Student: The target is a chromo domain-containing protein from Mesangiospermae.

Target sequence: MRPKRSNQEYQVGDLVFLKVSPMKGVVRFGRRGKLAPRYIGPFEILERIGVVAYRLALPQDLAQVHDVFHISMLKKCIRDPTRVIPQVPVEVQEDMSYEERPVAILDREDKQLRNRTIPFIKVKWSNHTEREATWEREEDMRQRYPELFV

Starting minibinder: NKIEKRIRIIERFIKILRKAKENPKDFQAIALISAIQEFKLGKIKKSLNPDDPLEKEIIDLIKRMTQEYKDGKFSIATALVYLEEILEILKEAQ

A model of the two together, with the target as the first chain:
């Protein structure tokens, strides 16, 4: 039998990071497009729910939906008052002065629902690759970026 | 009851996603939303009866959302369209 991950017990008040996989298209700005799991947080441990599950302090709207996570999704955040918080990690800030704008329509697809068909377009954004293109509702794009439609 | 609980969950995600669309650079919030949504929609899908025509439609919509995620087609805009449809069907089943 394989043992569980090391140090499997957190205490109330501990800070943890939560493992997440961002949706494509949601992280199209400010970062290079990757699908690797990421850690977000920190979040406070509020209580232990079971042997391997803990309740986290989340924003209220989300906590009302789900706030219990398996320990495999958690990573301890070290609280050490002697640590100077390092400078903000060097991050790409070169695009902060520009609003990302659509530069091309790469594809079209109508989404068929029960009683309606909703046109979607695949949009290439300035300063982003075609792999980072996102599917957007055509109506929204026509309203905000009419120049894209000639 | 179960239908009302599912309606409340879907309505909350729609509200949260509409707010997230207004602030697309809050990547931590968006990542948290997507993780919780994936988990909760999976639970809803498993609890639905595929022999009930309305519930089958919801199952199929959730499957389409999952497939689009795998295909790199998922976005806030597509999520809202599917969630609004799921909500409509849930209210019909009420």
């Amino acid at each position: 039998m394989r043992p569980k991950r090391s140090n499997q017990e957190y205490q109330v008040g501990d800070l943890v990071f939560l493992k997440v996989s961002p949706m494509k298209g949601v992280v199209r700005f400010g970062r290079r497009g990757k699908l690797a799991p990421r850690y977000i947080g920190p979040f406070e441990i509020l209580e232990r729910i079971g042997v391997v599950a803990y309740r986290l302090a989340l924003p209220q709207d989300l906590a009302q939906v789900h706030d219990v996570f398996h320990i495999s999704m958690l990573k301890k955040c070290i609280r050490d008052p002697t640590r100077v918080i390092p400078q903000v990690p060097v991050e790409v800030q070169e695009d902060m002065s520009y609003e990302e704008r659509p530069v091309a329509i790469l594809d079209r697809e109508d989404k068929q629902l029960r009683n309606r068909t909703i046109p979607f377009i695949k949009v290439k954004w300035s300063n982003h690759t075609e792999r980072e293109a996102t599917w957007e509702r055509e109506e929204d794009m026509r309203q905000r970026y009419p120049e894209l439609f000639v | 009851n179960k239908i009302e609980k599912r309606i409340r969950i879907i309505e909350r995600f729609i509200k949260i996603l509409r707010k997230a669309k207004e602030n697309p650079k809050d990547f931590q919030a968006i990542a948290l939303i997507s993780a919780i949504q994936e988990f909760k929609l999976g639970k809803i899908k498993k609890s639905l009866n595929p022999d009930d025509p309305l519930e089958k439609e919801i199952i199929d919509l959730i499957k389409r959302m999952t497939q689009e995620y795998k295909d790199g087609k998922f976005s806030i805009a597509t999520a809202l369209v599917y969630l609004e449809e799921i909500l409509e069907i849930l209210k019909e089943a009420q």

Tutor: Every structure and outcome here is computed rather than measured, with each effect drawn from comparing predicted interfaces.

Student: What happens when the binder takes p.Ile36Thr and p.Phe74Leu?

Tutor: Predicted affinity is about the same, so the starting design remains the incumbent. In helix 2, Ile36 rests against target Leu62 and Phe69, while the more polar threonine meets His66 and Phe69. Loop residue 74 gives up target Met23 and only grazes Lys24 and Gly25. A new salt bridge to target Asp61 may offset the lost packing.

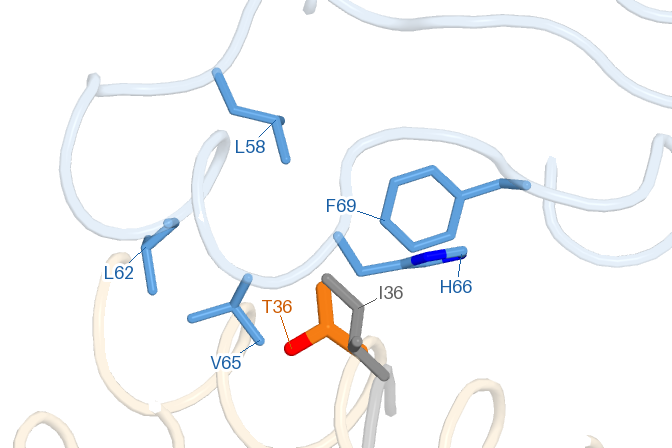
The p.Ile36Thr site with target Leu62, His66 and Phe69, showing the old side chain in gray, the new in orange and target residues in blue. Here and below, any dashes link polar atoms that lie close in one sampled model; the text counts only contacts that most of the models share.

Student: What about p.Phe13Leu with p.Phe27Tyr?

Tutor: This pair is predicted to bind better and becomes the incumbent. Leu13, in helix 1, makes lighter contact with target Val65 than phenylalanine does. In helix 2, Tyr27 keeps target Gly30 and trades Val27 and Phe29 for Val92. Binder Pro24, Ile36 and Ala77 also gain contacts, so the benefit may be distributed, and neither substitution can be credited alone.

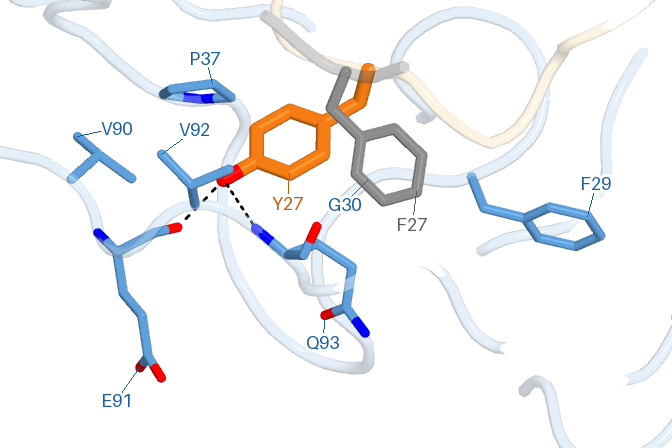
The p.Phe27Tyr site with target Phe29, Gly30 and Val92.

Student: And p.Phe74Ile with p.Ile76Arg?

Tutor: Predicted affinity is far lower, and the incumbent stays. Residue 74 merely brushes the target before and after. At position 76, in helix 4, an isoleucine with no lasting target contact becomes an arginine near target Arg28, possibly an unwelcome pairing of positive charges. The binder shifts, and helix 1 loses contacts with target Leu62, Val65 and Asp140.

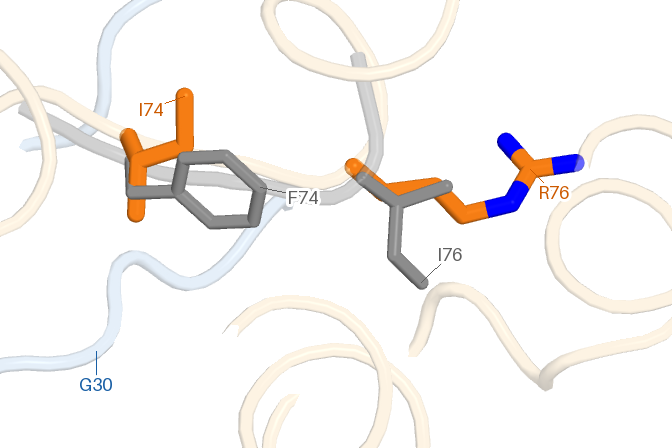
The p.Phe74Ile and p.Ile76Arg sites with target Gly30, the old binder overlaid on the new pose.

Student: How do p.Lys40Ser and p.Phe74His fare?

Tutor: The design is predicted to bind more tightly, and both are carried forward. Serine gives up the hydrogen bond from Lys40 to the target's Val65 backbone, and His74 only skims target Val26, so the direct contacts don't explain the gain. Binder Arg12, Leu13 and Ile36 gain packing against target Gln64, Val65 and Phe69, respectively, perhaps because a shorter residue 40 lets the helices settle.

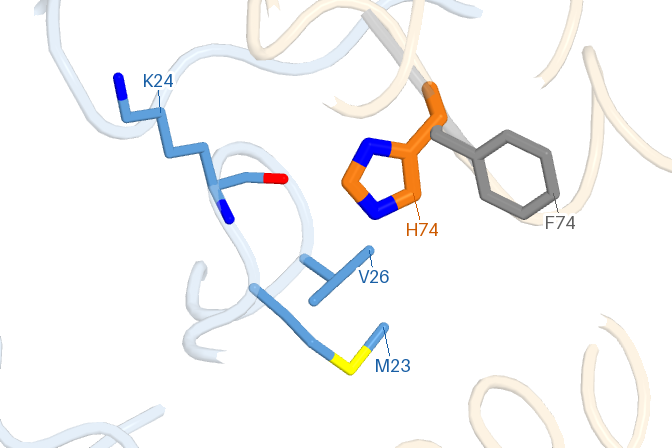
The p.Phe74His site with target Met23, Lys24 and Val26.

Student: What comes of p.Lys43His and p.Tyr82Gln?

Tutor: Predicted affinity hardly moves, so neither is kept. Position 43, in helix 2, loses only a faint contact with target His66. In helix 4, Tyr82 lies against target Lys111 and Leu113, and glutamine retains just Lys111. The aromatic ring seems dispensable here, though new contacts elsewhere may compensate.

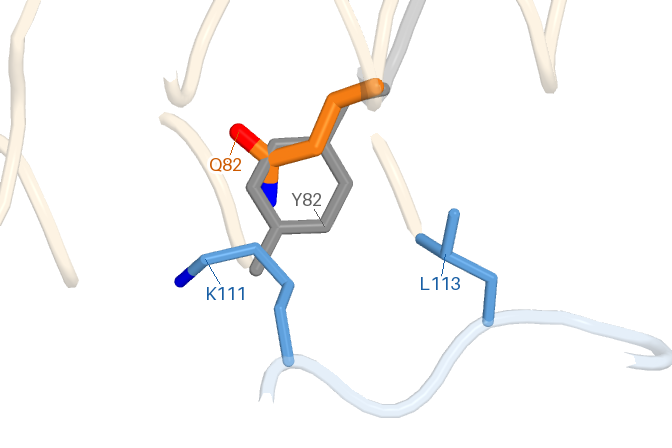
The p.Tyr82Gln site with target Lys111 and Leu113.

Student: Suppose the binder gets p.Arg64Tyr and p.Ser75Ile.

Tutor: It is predicted to bind worse, and the incumbent stands. Two hydrogen bonds to the target backbone disappear, from Arg64 in helix 3 to Gln112 and from loop residue Ser75 to Trp135. Tyrosine finds no lasting partner. Isoleucine lies against target Met23, Gly25 and Val26, but that apparently cannot make up for the lost bonds and the looser packing of helix 4.

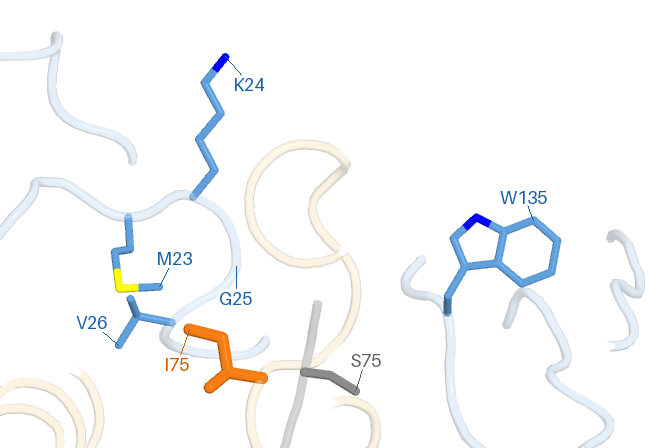
The p.Ser75Ile site with target Met23, Gly25, Val26 and Trp135.

Student: What do p.Ile30Thr and p.Ala35Gly do?

Tutor: They lower predicted affinity sharply and are dropped. Thr30 gains a contact with target Met23, while Gly35 loses alanine's light touch on Val20. Both sit in helix 2, where binder Ile36 lets go of target His66 and Phe69. Glycine's flexibility may unsettle that helix, although this trial cannot separate the two effects.

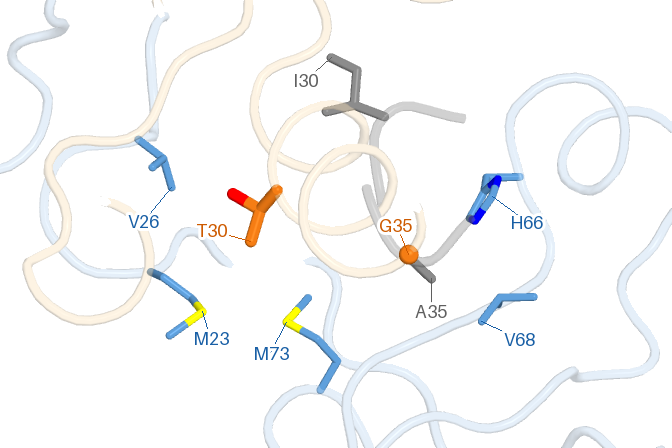
The p.Ile30Thr and p.Ala35Gly sites with target Met23, Val26 and His66, the old binder overlaid on the new pose.

Student: How about p.Ile16Glu with p.Glu92Pro?

Tutor: The design is predicted to bind about as well, leaving the incumbent in place. Glu16, in helix 1, keeps isoleucine's contacts with target Asp61 and Leu62, presumably through its carbon stem, despite bringing a negative charge near Asp61. Pro92 removes a salt bridge from helix 4 to target Arg114. A new hydrogen bond from binder Lys43 to target His66 may help balance these changes.

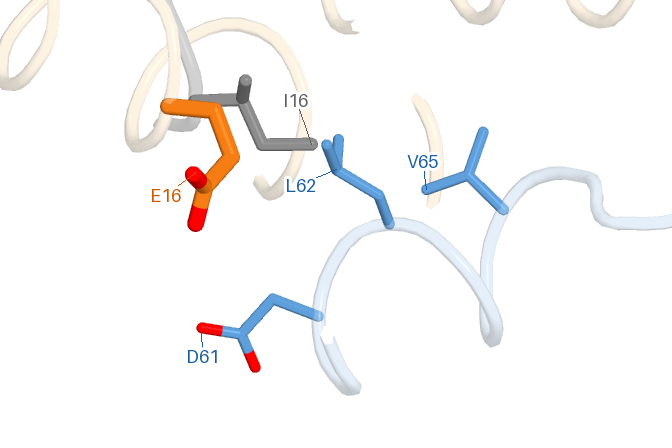
The p.Ile16Glu site with target Asp61, Leu62 and Val65.

Student: And p.Glu88Leu with p.Glu92Arg?

Tutor: Predicted affinity is essentially unchanged, and the pair is set aside. Residue 88, in helix 4, only grazes target Arg116 in either form. Arg92 loses the salt bridge to target Arg114, just as proline does. Two different replacements without a clear penalty suggest that this bridge contributes little.

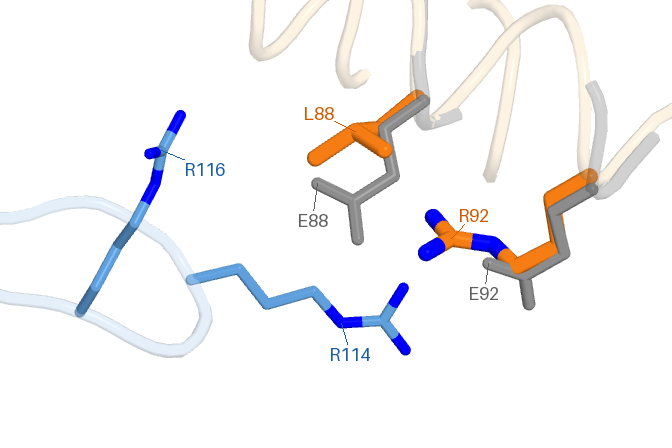
The p.Glu88Leu and p.Glu92Arg sites with target Arg114 and Arg116.

Student: What follows from p.Ala31Pro and p.Ser75Val?

Tutor: The binder is predicted to bind more weakly, so the incumbent holds. Ala31 lightly touches target Val20 and Ile40, whereas proline leans on Met23 and may strain helix 2. Val75 touches target Trp135 but has no hydroxyl to bond with its backbone. Both trials that remove this bond fare worse, which suggests it matters, though each includes another substitution.

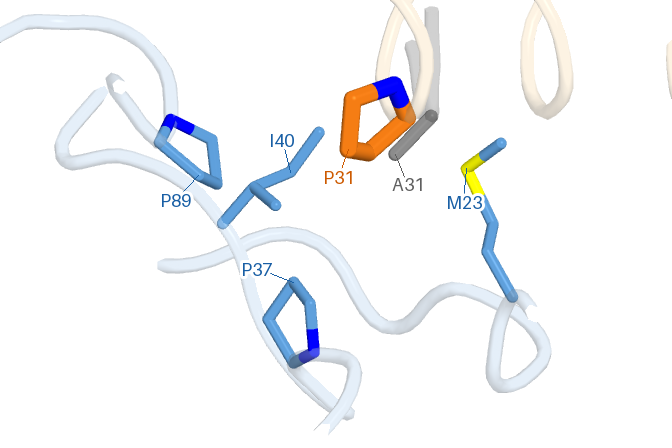
The p.Ala31Pro site with target Met23, Pro37 and Ile40.

Student: What is the effect of p.Ala35Thr, p.Ile36Val and p.Glu85Asp?

Tutor: Predicted affinity is higher, and this becomes the incumbent. Thr35 extends alanine's light contact with target Val20 to Lys19, Ser21 and Phe69. Val36 releases target Phe69 but keeps Leu62, Val65 and His66. In helix 4, Asp85 preserves glutamate's packing against target Leu113, hydrogen bond to the Arg114 backbone and salt bridge with Arg116. The shorter acid may draw the helix closer, since binder Val81 gains a backbone hydrogen bond to target Arg116, but the credit belongs to the three together.

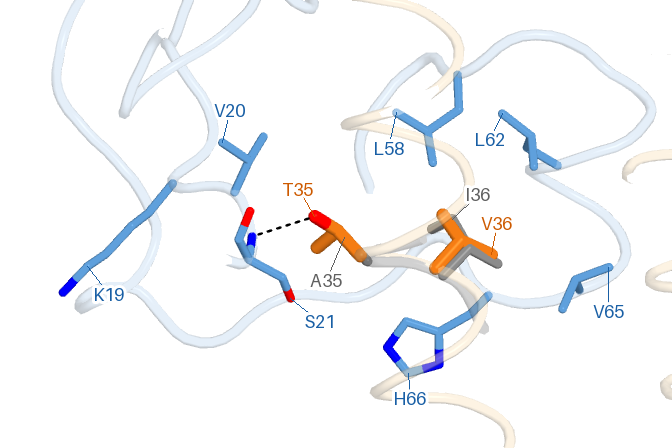
The p.Ala35Thr and p.Ile36Val sites with target Val20, Leu62, Val65 and His66.

Student: What happens with p.Pro24Met and p.Tyr27Phe?

Tutor: The result is predicted to bind far worse and is discarded. In the incumbent, loop residue Pro24 rests on target Phe29, while Tyr27 touches Val27 and Phe29 and hydrogen bonds to the Phe29 backbone. Neither replacement holds a target contact. Phe27 does reach this patch in the starting design, so losing proline's rigidity may matter alongside losing the hydroxyl.

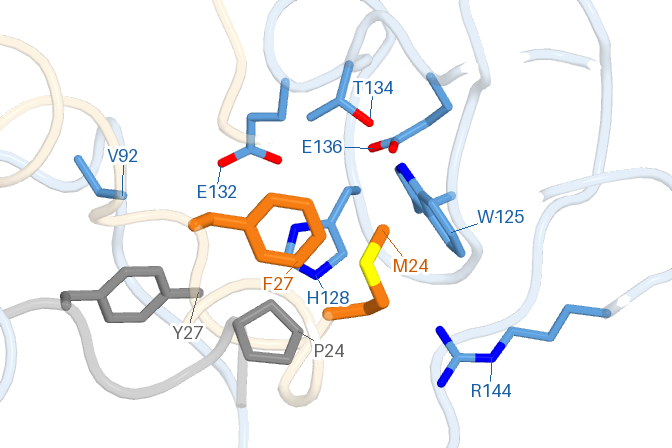
The p.Pro24Met and p.Tyr27Phe sites with target Val92, Trp125 and His128, the old binder overlaid on the new pose.

Student: And p.Leu13Tyr, p.Glu22Gln and p.Leu32Glu?

Tutor: Predicted affinity is much lower, so none is adopted. Leu32, in helix 2, nestles among target Ile40, Phe43, Leu58, Pro59 and Leu62, and glutamate keeps only Leu62 as the binder shifts. Placing a charge in that oily pocket is a likely cause. Tyr13 also loses leucine's contact with target Val65, while residue 22 stays clear of the target in both forms.

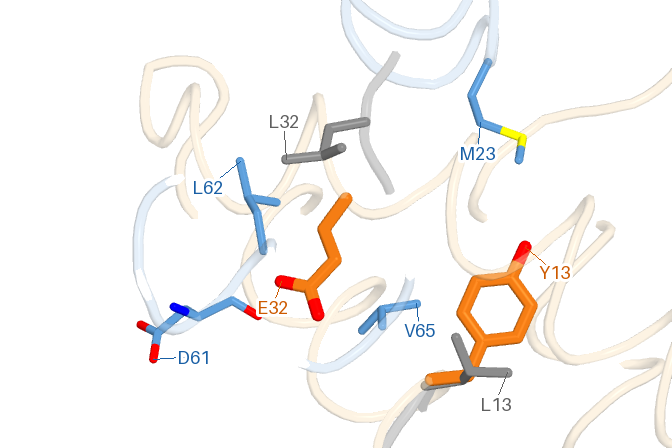
The p.Leu13Tyr and p.Leu32Glu sites with target Met23, Leu62 and Val65, the old binder overlaid on the new pose.

Student: Where do p.Gln28Glu, p.Glu84Ile and p.Asp85Ser lead?

Tutor: To far lower predicted affinity, and the incumbent is retained. The variant cannot be placed reliably, so its contacts are unknown. In the incumbent, Gln28 lies against target Ile40, and both Glu84 and Asp85 form salt bridges with target Arg116. Removing both acids plausibly frees helix 4, though the new charge at position 28 could also contribute.

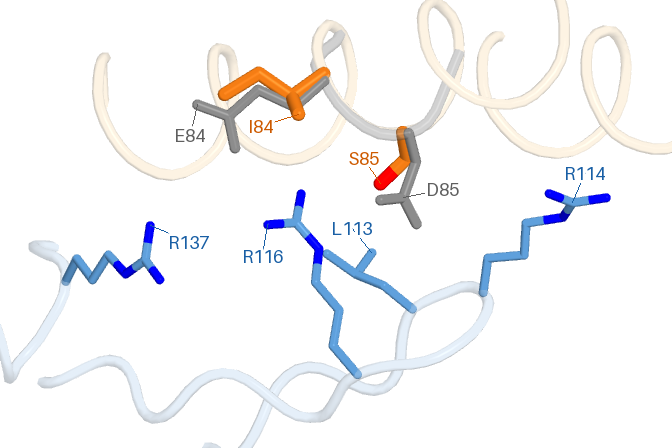
The p.Glu84Ile and p.Asp85Ser sites with target Leu113, Arg114 and Arg116, the variant overlaid on the earlier design's pose.

Student: What about p.Glu22Asp and p.Lys25Tyr?

Tutor: Predicted affinity stays about level, and the incumbent is unchanged. Neither acid at position 22, in helix 1, engages the target. Tyr25 gives up the loop lysine's salt bridge to target Glu100 and finds no replacement. That bridge seems to add little, as is common for charge pairs exposed to water.

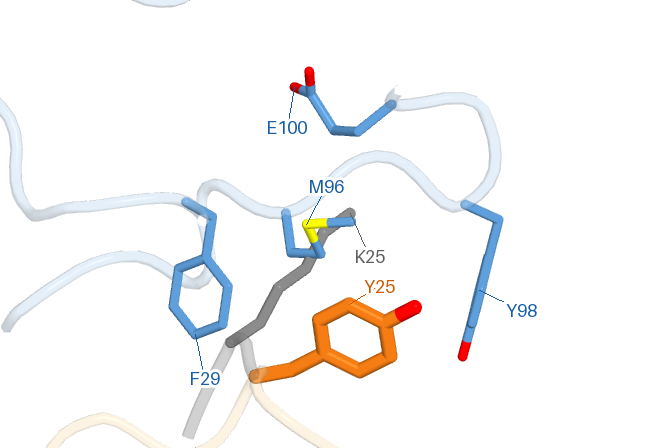
The p.Lys25Tyr site with target Phe29, Tyr98 and Glu100.

Student: How does the binder take p.Lys73Arg and p.Thr78Val?

Tutor: It is predicted to bind about equally well, so these are not carried forward. In the loop, Arg73 keeps the salt bridge to target Glu109, but leaves Trp135 and approaches the positive Lys111. In helix 4, Val78 meets target Lys111 and Phe120 just as threonine does, suggesting that shape matters more there than the hydroxyl.

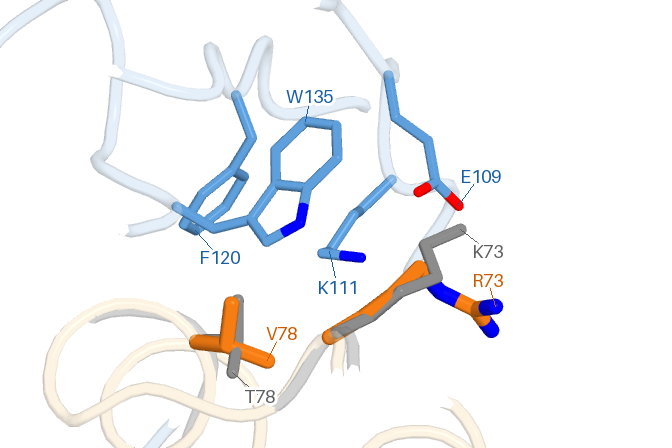
The p.Lys73Arg and p.Thr78Val sites with target Glu109, Lys111, Phe120 and Trp135.

Student: And p.Ala77Trp with p.Asp85Val?

Tutor: That design is predicted to bind far more weakly and is not kept. Its placement is too uncertain to assign contacts. In the incumbent, Ala77 of helix 4 sits close to target Phe120, Trp135, Glu136 and Arg137, where tryptophan may not fit. Valine also lacks the charge with which Asp85 holds target Arg116. Either could be responsible.

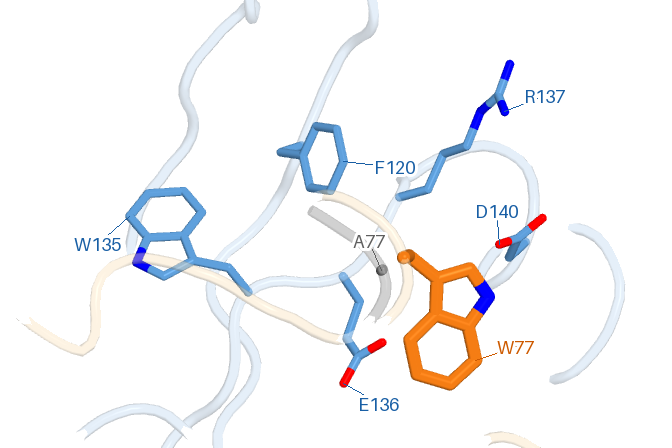
The p.Ala77Trp site with target Phe120, Trp135, Glu136 and Arg137, the variant overlaid on the earlier design's pose.

Student: Which design is best overall?

Tutor: The incumbent carrying p.Phe13Leu, p.Phe27Tyr, p.Ala35Thr, p.Ile36Val, p.Lys40Ser, p.Phe74His and p.Glu85Asp. It is predicted to bind far better than the starting design, and its interface is modelled with confidence.

Final sequence: NKIEKRIRIIERLIKILRKAKENPKDYQAIALISTVQEFSLGKIKKSLNPDDPLEKEIIDLIKRMTQEYKDGKHSIATALVYLEDILEILKEAQ

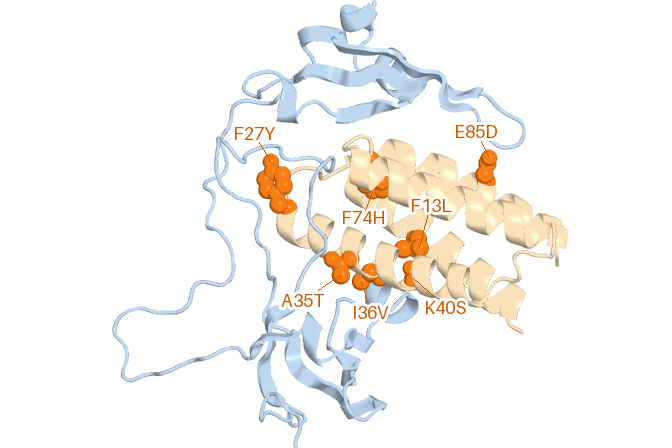
The whole final complex, with the target in pale blue, the binder in pale orange and side chains that differ from the start as orange spheres.

Student: What does this target want from a binder?

Tutor: The predictions favor hydrophobic contact from helix 2, with Leu32 in the pocket around target Phe43 and Leu62, and a compact residue at 36 beside target Val65 and His66. Helix 1 supports this through Arg12, Leu13 and Ile16, while Pro24 and Tyr27 hold target Phe29.

They also favor serine at 75 for bonding to the target's Trp135 backbone, a small residue at 77, and packing from residues 78 and 81 against target Phe120. Acids at 84 and 85 suit target Arg116. The salt bridges from binder positions 25 and 92 appear optional.

These lessons are inferred from grouped substitutions, but the predictions argue against charge at 32, glycine or proline at the tested sites in helix 2, hydrophobic residues at 75, arginine at 76, bulk at 77 and losing the acid at 85.